This site poses a problem of mixed chemistry. On the target, a bacterial DinB-like domain-containing protein, a mostly helical surface sets small and hydrophobic residues among histidines, acids and bases. A binder has to cover the nonpolar patches while accommodating the charges beside them. All structures and outcomes here are model predictions, so experiments might tell a different story.

Target sequence: MPRDVGLLHDQLHRAFTGPAWHGPSVRAVLAGVSATTAAAHPIAGGHSIWEIAKHIAAWKAFVRRRIEGEPIESVAADDDWPAVGEASDAAWTDALADLESAHEKLLATVAGLDAGRLAAPLASEPGTTETVYTTVLGIVQHDLYHAGQMAVLKRAAGSGDDR

Starting nanobody (VHH): EVQLVESGGGLVQTGGSLRLSCTASGSISIFFVMGWYRQVPGTQYELVAGIFKSGNKVYEDSVKGRFTISRDNAKNTLYLQMNSLKPEDTGMYYCAGYDRELLEASWGQGTQVTVSS

The two are predicted to dock like this:
């Protein structure tokens, strides 16, 4: 019985959909964020909420592809931090839909994992060592790290958000 | 433990269609997500399509627009309609369902799909 895989799946679900153990989940922090707020750069030299949302989606896709056998050992900067093109309401709606889709695909892939693979190595950045387990848990951490970051940006953008 | 049995695989020519069925020994409404997974020799399993309890559906990019996942809760059956089949769709196709309450997945034994050029 692959209970370890089920526990990882549960943590992925909680970090994105909620409830997260601490702080807002990704979905909770993005609730009510307008395209204007998402595109803003309220901290000089920092990323916008929109850029972070695309970054999260990209890494969910990279992790899923690595799990499925692609030998992606490094990620180019433009793939790591995809550019925000048109900053319209429609483009923001599409970005949120892409994020949801990337998350759901990763959940479905993890639901199908063989528990025997958890210790198996995966492609990772040069000089690092990752397994299926550390990679999936890493995405859980990545979601919550960036959810905290986006919560700060949301307040900084002056959207009237005081929660 | 719910048992899953796939059917509907076979040999088909490029451009053809197949409909896979996955019949469960109990209610499929217990699954948070059900999906079709395929394995091509020498590779890992890949997700083909998934359907969540919410009704949301996901598809691997290479099958989007050609394959349709669906379910019939009354018949405890999951389906995969596969149209415009290509040789690269060849593989063993597995049905699986994940139960979040039990933190475990149920798997079928697989059905072979072979697409000739």
């Amino acid at each position: 019985m692959p209970r370890d895989v089920g526990l990882l799946h549960d943590q992925l679900h909680r970090a994105f959909t909620g409830p997260a153990w601490h702080g807002p989940s990704v979905r909770a922090v993005l609730a009510g964020v307008s395209a204007t707020t998402a595109a803003a750069h309220p901290i000089a030299g920092g990323h916008s909420i929109w850029e972070i949302a695309k970054h999260i989606a990209a890494w969910k896709a990279f992790v899923r592809r690595r799990i499925e056998g692609e030998p992606i050992e490094s990620v180019a900067a433009d793939d790591d931090w995809p550019a925000v093109g048109e900053a319209s309401d429609a483009a923001w709606t599409d970005a949120l839909a892409d994020l949801e889709s990337a998350h759901e695909k990763l959940l479905a892939t993890v639901a199908g994992l063989d528990a025997g693979r958890l210790a198996a190595p995966l492609a990772s950045e040069p000089g690092t060592t990752e397994t299926v387990y550390t990679t999936v848990l890493g995405i859980v951490q990545h979601d919550l790290y960036h959810a905290g970051q986006m919560a700060v940006l949301k307040r900084a953008a002056g959207s009237g958000d005081d929660r | 433990e719910v048992q899953l049995v796939e059917s509907g695989g076979g040999l088909v020519q490029t451009g053809g269609s197949l409909r896979l069925s996955c019949t469960a020994s109990g209610s499929i409404s217990i699954f948070f997500v059900m999906g079709w997974y395929r394995q091509v020799p020498g590779t890992q399993y890949e997700l083909v399509a998934g359907i969540f309890k919410s009704g949301n559906k996901v598809y691997e990019d290479s099958v989007k627009g050609r394959f349709t996942i669906s379910r019939d809760n009354a018949k405890n059956t999951l389906y995969l309609q596969m149209n415009s089949l290509k040789p690269e769709d060849t593989g063993m196709y597995y049905c699986a369902g994940y139960d979040r309450e039990l933190l475990e997945a149920s798997w079928g034994q697989g059905t072979q799909v072979t697409v000739s050029s």

Numbering runs sequentially along each chain and follows no antibody scheme. At the start, the nanobody's CDR1 and CDR3 loops meet the target around Gly6, His9 and His13, its CDR2 lies against target Glu104 and Lys105, and its framework reaches target Ala108 and Gly112. Each round is compared with the current lead, the best design so far.

## Round 1: F32D and L103M

Q: What happens with aspartate at CDR1 position 32 and methionine at CDR3 position 103?

A: Computed binding goes down, and the starting design stays. Binder Phe32 rests against target His9, His13 and Leu107, whereas Asp32 finds no stable partner. Met103 keeps leucine's contacts with target Gly6 and Leu7 and adds Asp10. The lost ring is the likelier cause, though the replacements are not separated.

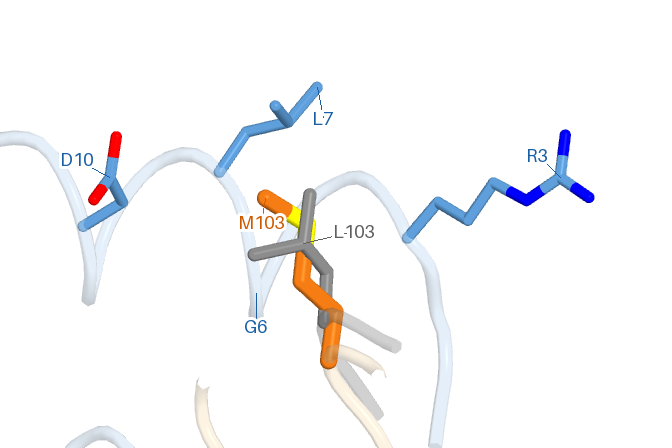
L103M beside target Gly6, Leu7 and Asp10, with the old side chain gray, the new one orange and target residues blue. The close-ups each come from a single predicted structure, whose polar contacts are dashed; a bond that most other predictions lack is treated as absent in the text.

## Round 2: V33I

Q: Does an extra carbon at CDR1 position 33 matter?

A: Predicted affinity is about the same, so valine stays. Val33 only grazes target His9, Ala108 and Ala111. Ile33 settles against target Leu107 and Ala108, but binder Phe32 loses its own Leu107 contact, suggesting an even trade.

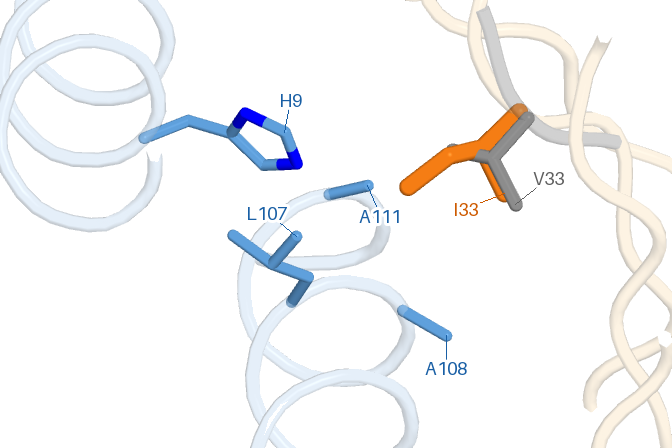
V33I near target His9, Leu107, Ala108 and Ala111.

## Round 3: F32L

Q: How does leucine fare in place of binder Phe32?

A: The design is far less likely to bind, by the model, which cannot place it reliably. Leucine is still hydrophobic, so target His9 and His13 may specifically favor a flat aromatic neighbor.

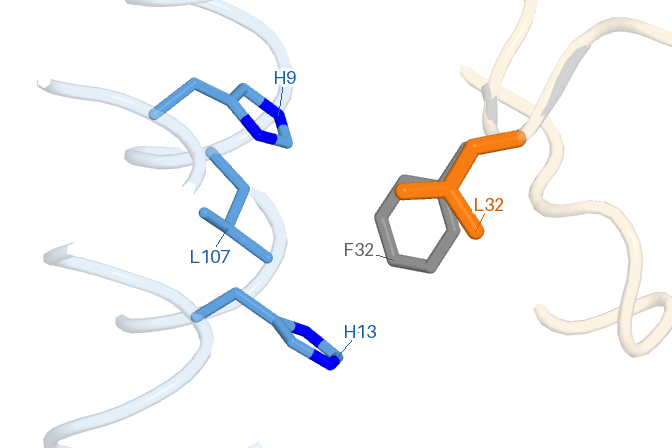
F32L laid onto the earlier pose, with target His9, His13 and Leu107.

## Round 4: L103V

Q: What if binder Leu103 is shortened to valine?

A: Computed binding drops sharply, and no dependable complex emerges. Valine branches close to the backbone and may fall short of target Gly6 and Leu7, which both leucine and methionine reach.

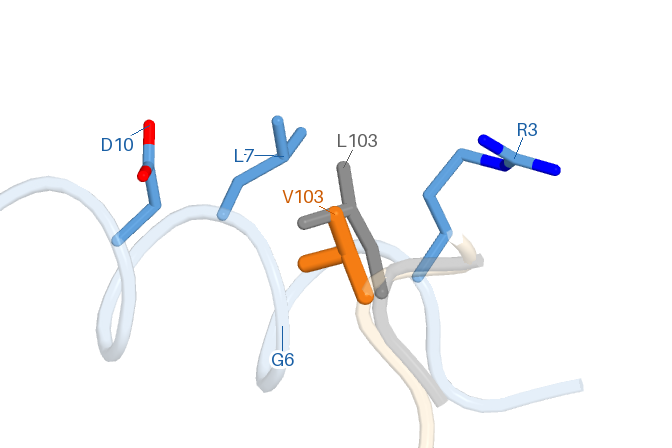
L103V overlaid on the earlier pose, near target Gly6, Leu7 and Asp10.

## Round 5: F32A and Y59I

Q: What about alanine at position 32 with isoleucine at CDR2 position 59?

A: The pair is expected to hurt badly, leaving the binder's placement uncertain. Alanine removes the ring that meets the target histidines. Binder Tyr59 hydrogen-bonds to target Lys105 through its backbone, which isoleucine could in principle also do. Suspicion falls on F32A, but Y59I may contribute.

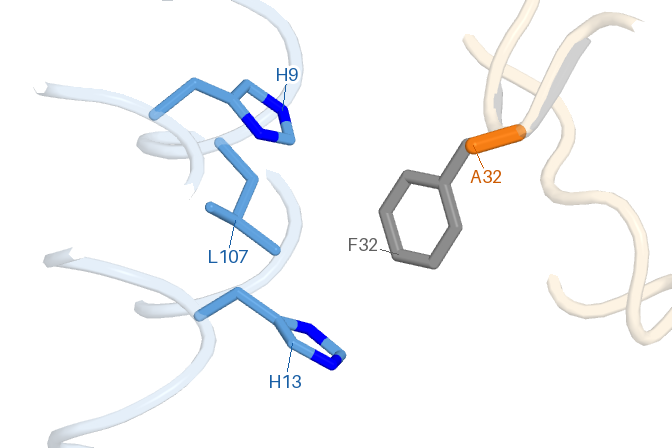
F32A set on the earlier pose, beside target His9, His13 and Leu107.

## Round 6: V58I and Y98Q

Q: How do isoleucine in CDR2 and glutamine in CDR3 work together?

A: Predicted affinity is much lower, with no trustworthy pose. In the current lead, Val58 touches target Glu104 and Lys105, while Tyr98 covers target Gly6, His9 and Ala111 and hydrogen-bonds to the Gly6 backbone. Glutamine lacks that broad ring, though neither replacement is tested alone.

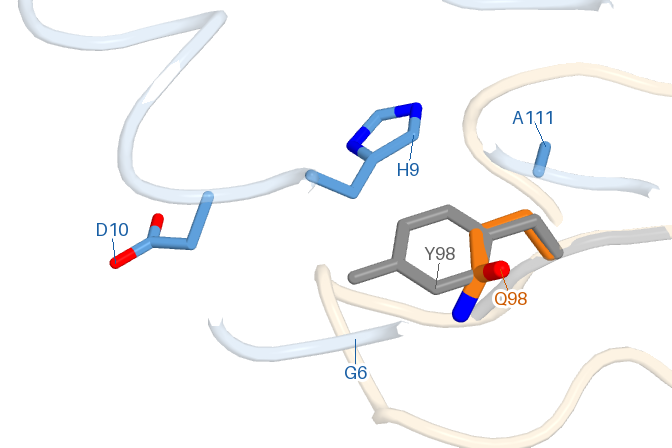
Y98Q laid onto the earlier pose, among target Gly6, His9 and Ala111.

## Round 7: A105P

Q: What does proline do at CDR3 position 105?

A: Computed binding falls steeply, and the model finds no convincing arrangement. Binder Ala105 only brushes target Ala111, so lost contact explains little. Proline restricts the backbone and removes its amide hydrogen, which may distort the loop.

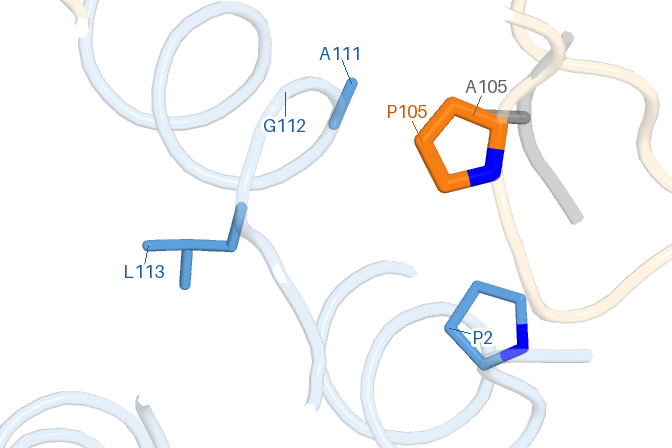
A105P overlaid on the earlier pose, near target Pro2, Ala111 and Gly112.

## Round 8: F32Y and L102I

Q: What follows from tyrosine at position 32 and isoleucine at CDR3 position 102?

A: Computed binding goes up, and both replacements enter the current lead. Tyr32 keeps a ring against target His9 and His13 and adds a hydrogen bond to His13, while giving up Leu107. Binder residue 102 hardly touches target Arg3 before or after. The new hydroxyl is a plausible explanation, but the result belongs to the pair.

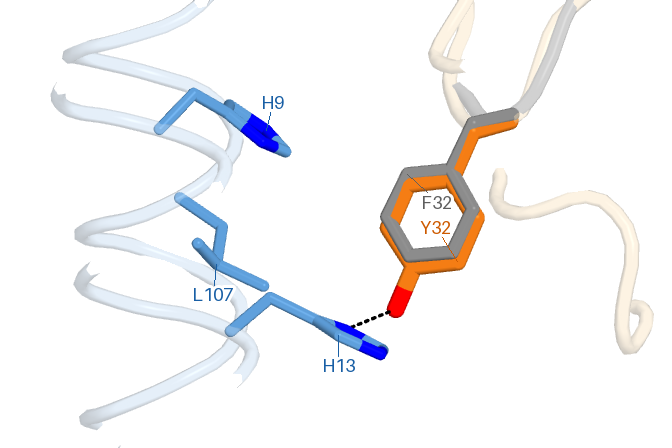
F32Y with target His9, His13 and Leu107.

## Round 9: V58P

Q: How does CDR2 respond to proline at position 58?

A: Predicted affinity is lower, so valine remains. Val58 lies against target Glu104 and Lys105, and Pro58 retains only the glutamate. That lost packing, perhaps with a strained backbone, could account for the decline.

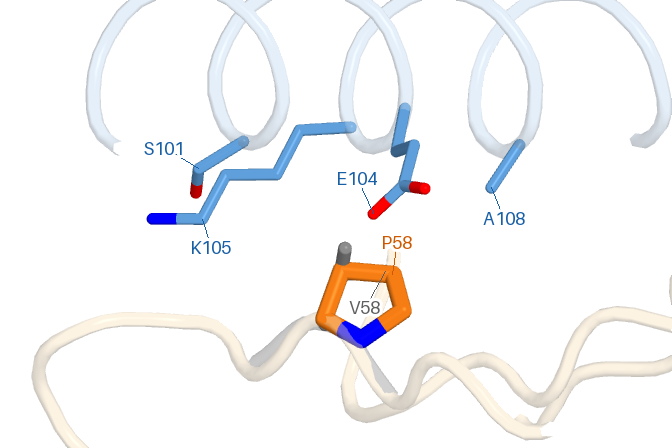
V58P beside target Glu104 and Lys105.

## Round 10: A105M

Q: What if binder Ala105 grows into methionine?

A: This replacement is expected to hurt greatly. Alanine's faint touch on target Ala111 gives way to a complex the model cannot settle. The long, flexible side chain may fit poorly, but the contacts offer no clear explanation.

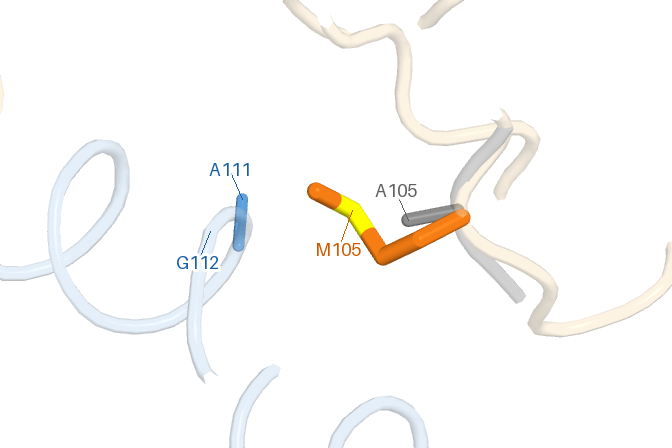
A105M set on the earlier pose, near target Ala111 and Gly112.

## Round 11: V33Y and F52R

Q: What comes of tyrosine at position 33 and arginine at CDR2 position 52?

A: By the model, binding becomes far less likely, and the pose is unreliable. Binder Phe52 lies on target Glu104 and Leu107, so arginine would bring a charge beside that leucine. Tyrosine may also be too bulky where valine sits lightly against the target. Either could be responsible.

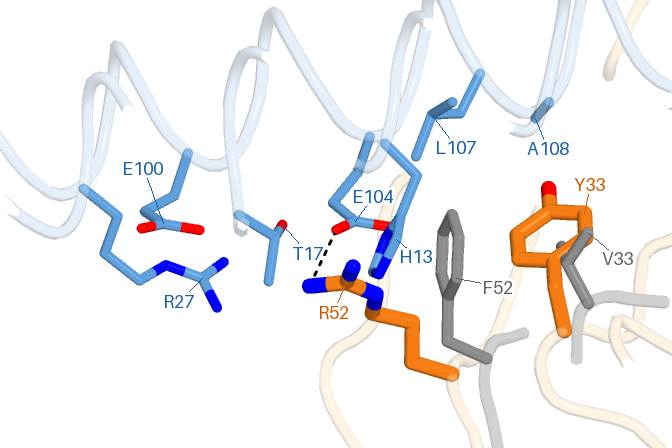
F52R and V33Y with target His13, Glu104, Leu107 and Ala108.

## Round 12: V33L

Q: How does leucine compare with valine at binder position 33?

A: Predicted affinity is higher, and Leu33 joins the current lead. It sits against target Ala108, which valine only skims. Elsewhere, binder Ala105 gains target Met1, while binder Gln44 and Leu47 lose contacts with target Glu68 and binder Tyr98 leaves target Ala111. Isoleucine also reaches Ala108 yet is neutral in the starting design, so side-chain shape or the neighboring Tyr32 may matter.

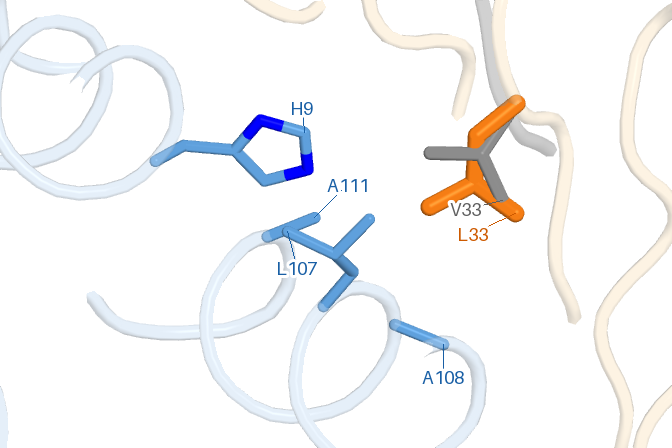
V33L near target His9, Leu107, Ala108 and Ala111.

## Round 13: A105L

Q: What does leucine do at binder position 105?

A: It is expected to help and is carried forward. Ala105's packing and backbone hydrogen bond with target Met1 give way to Leu105 nestling against target Val5 and Ala111. Binder Glu104 gains a salt bridge to target Arg3, and binder Gln44 a hydrogen bond to the target Glu68 backbone. Binder Tyr37 and Leu103 lose packing on target Ala108 and Gly6, respectively. Branched leucine may fit this nonpolar patch better than methionine, although round 10 also lacks Leu33.

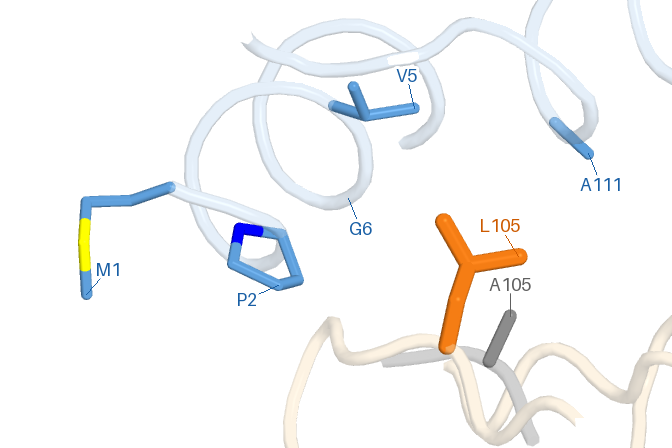
A105L among target Met1, Val5 and Ala111.

## Round 14: R100E

Q: What happens when the charge at CDR3 position 100 is reversed?

A: Computed binding goes far down. Arg100 forms a salt bridge with target Asp10 and leans on His13, despite the target's positive Arg14 nearby. Glu100 scarcely reaches His13 and is probably repelled by Asp10. The new bonds to target Arg3 and Glu68 also disappear.

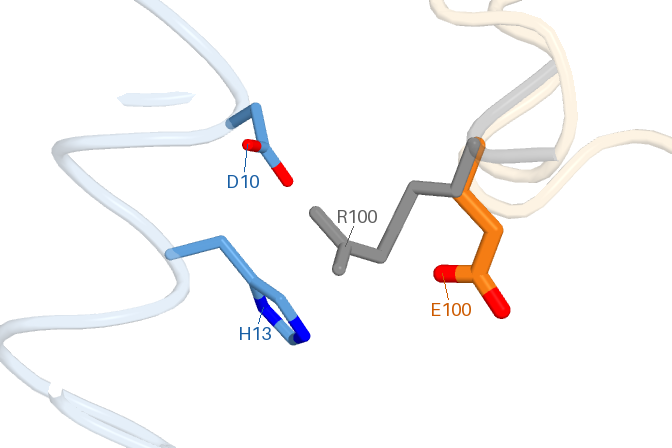
R100E beside target Asp10 and His13.

## Round 15: R100K

Q: And if binder Arg100 becomes lysine?

A: Predicted affinity is lower, though less severely than with glutamate. Lys100 still touches target His13 but makes no salt bridge to Asp10. Arginine's longer reach and forked tip seem to matter along with its charge.

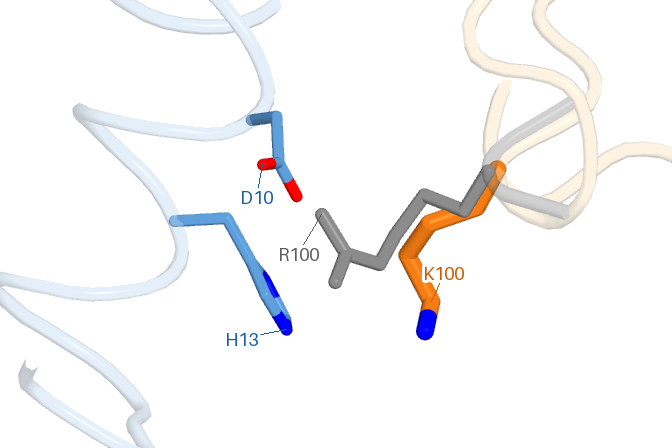
R100K beside target Asp10 and His13.

## Round 16: L103E

Q: How does glutamate fare at binder position 103?

A: The model rates this design much less likely to bind and gives it no credible pose. In the current lead, Leu103 rests on target Leu7 and Asp10. Glutamate would put a negative charge beside both a hydrophobic side chain and another acid, a likely mismatch.

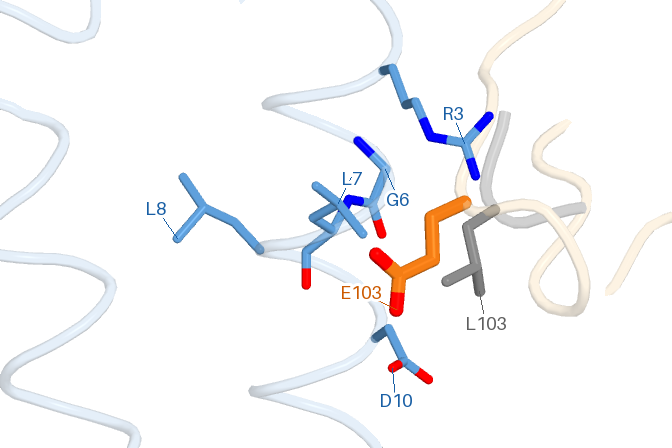
L103E laid onto the earlier pose, near target Gly6, Leu7 and Asp10.

## What this target wants

The best design comes from round 13 and carries F32Y, V33L, L102I and A105L. Its computed binding is far better than the starting design's, and its interface is predicted with confidence.

Final sequence: EVQLVESGGGLVQTGGSLRLSCTASGSISIFYLMGWYRQVPGTQYELVAGIFKSGNKVYEDSVKGRFTISRDNAKNTLYLQMNSLKPEDTGMYYCAGYDREILELSWGQGTQVTVSS

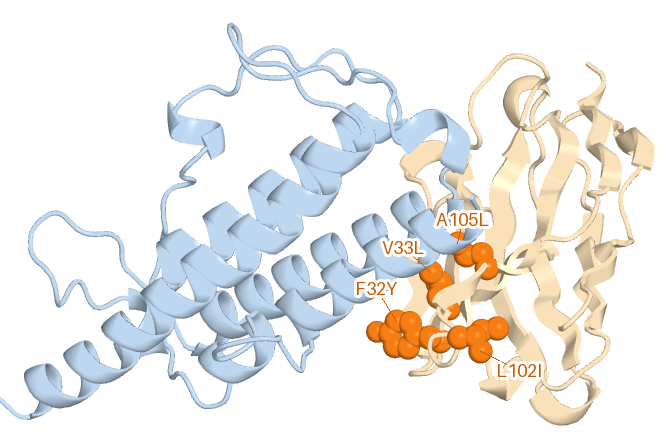
The final complex, with the target pale blue, the binder pale orange and side chains that differ from the start as orange spheres.

The predictions favor an aromatic ring at binder position 32, where tyrosine can also hydrogen-bond to target His13, and arginine at 100 to pair with target Asp10. They favor leucine at binder positions 33, 103 and 105, facing target Ala108, Leu7 and the Val5/Ala111 patch, respectively.

Binder Tyr98, Phe52 and Val58 supply further packing, although the two aromatics are only ever replaced alongside another residue. Binder Tyr37, Gln44, Asn56 and Asp61 add polar contacts whose importance is untested.

The predictions argue against removing the ring at 32, shortening or acidifying 103, putting lysine or glutamate at 100, and placing proline at 58 or 105. Hydrophobicity alone is a poor guide, as methionine at 105 suggests: in the model, this surface distinguishes between side chains of similar size and different shape.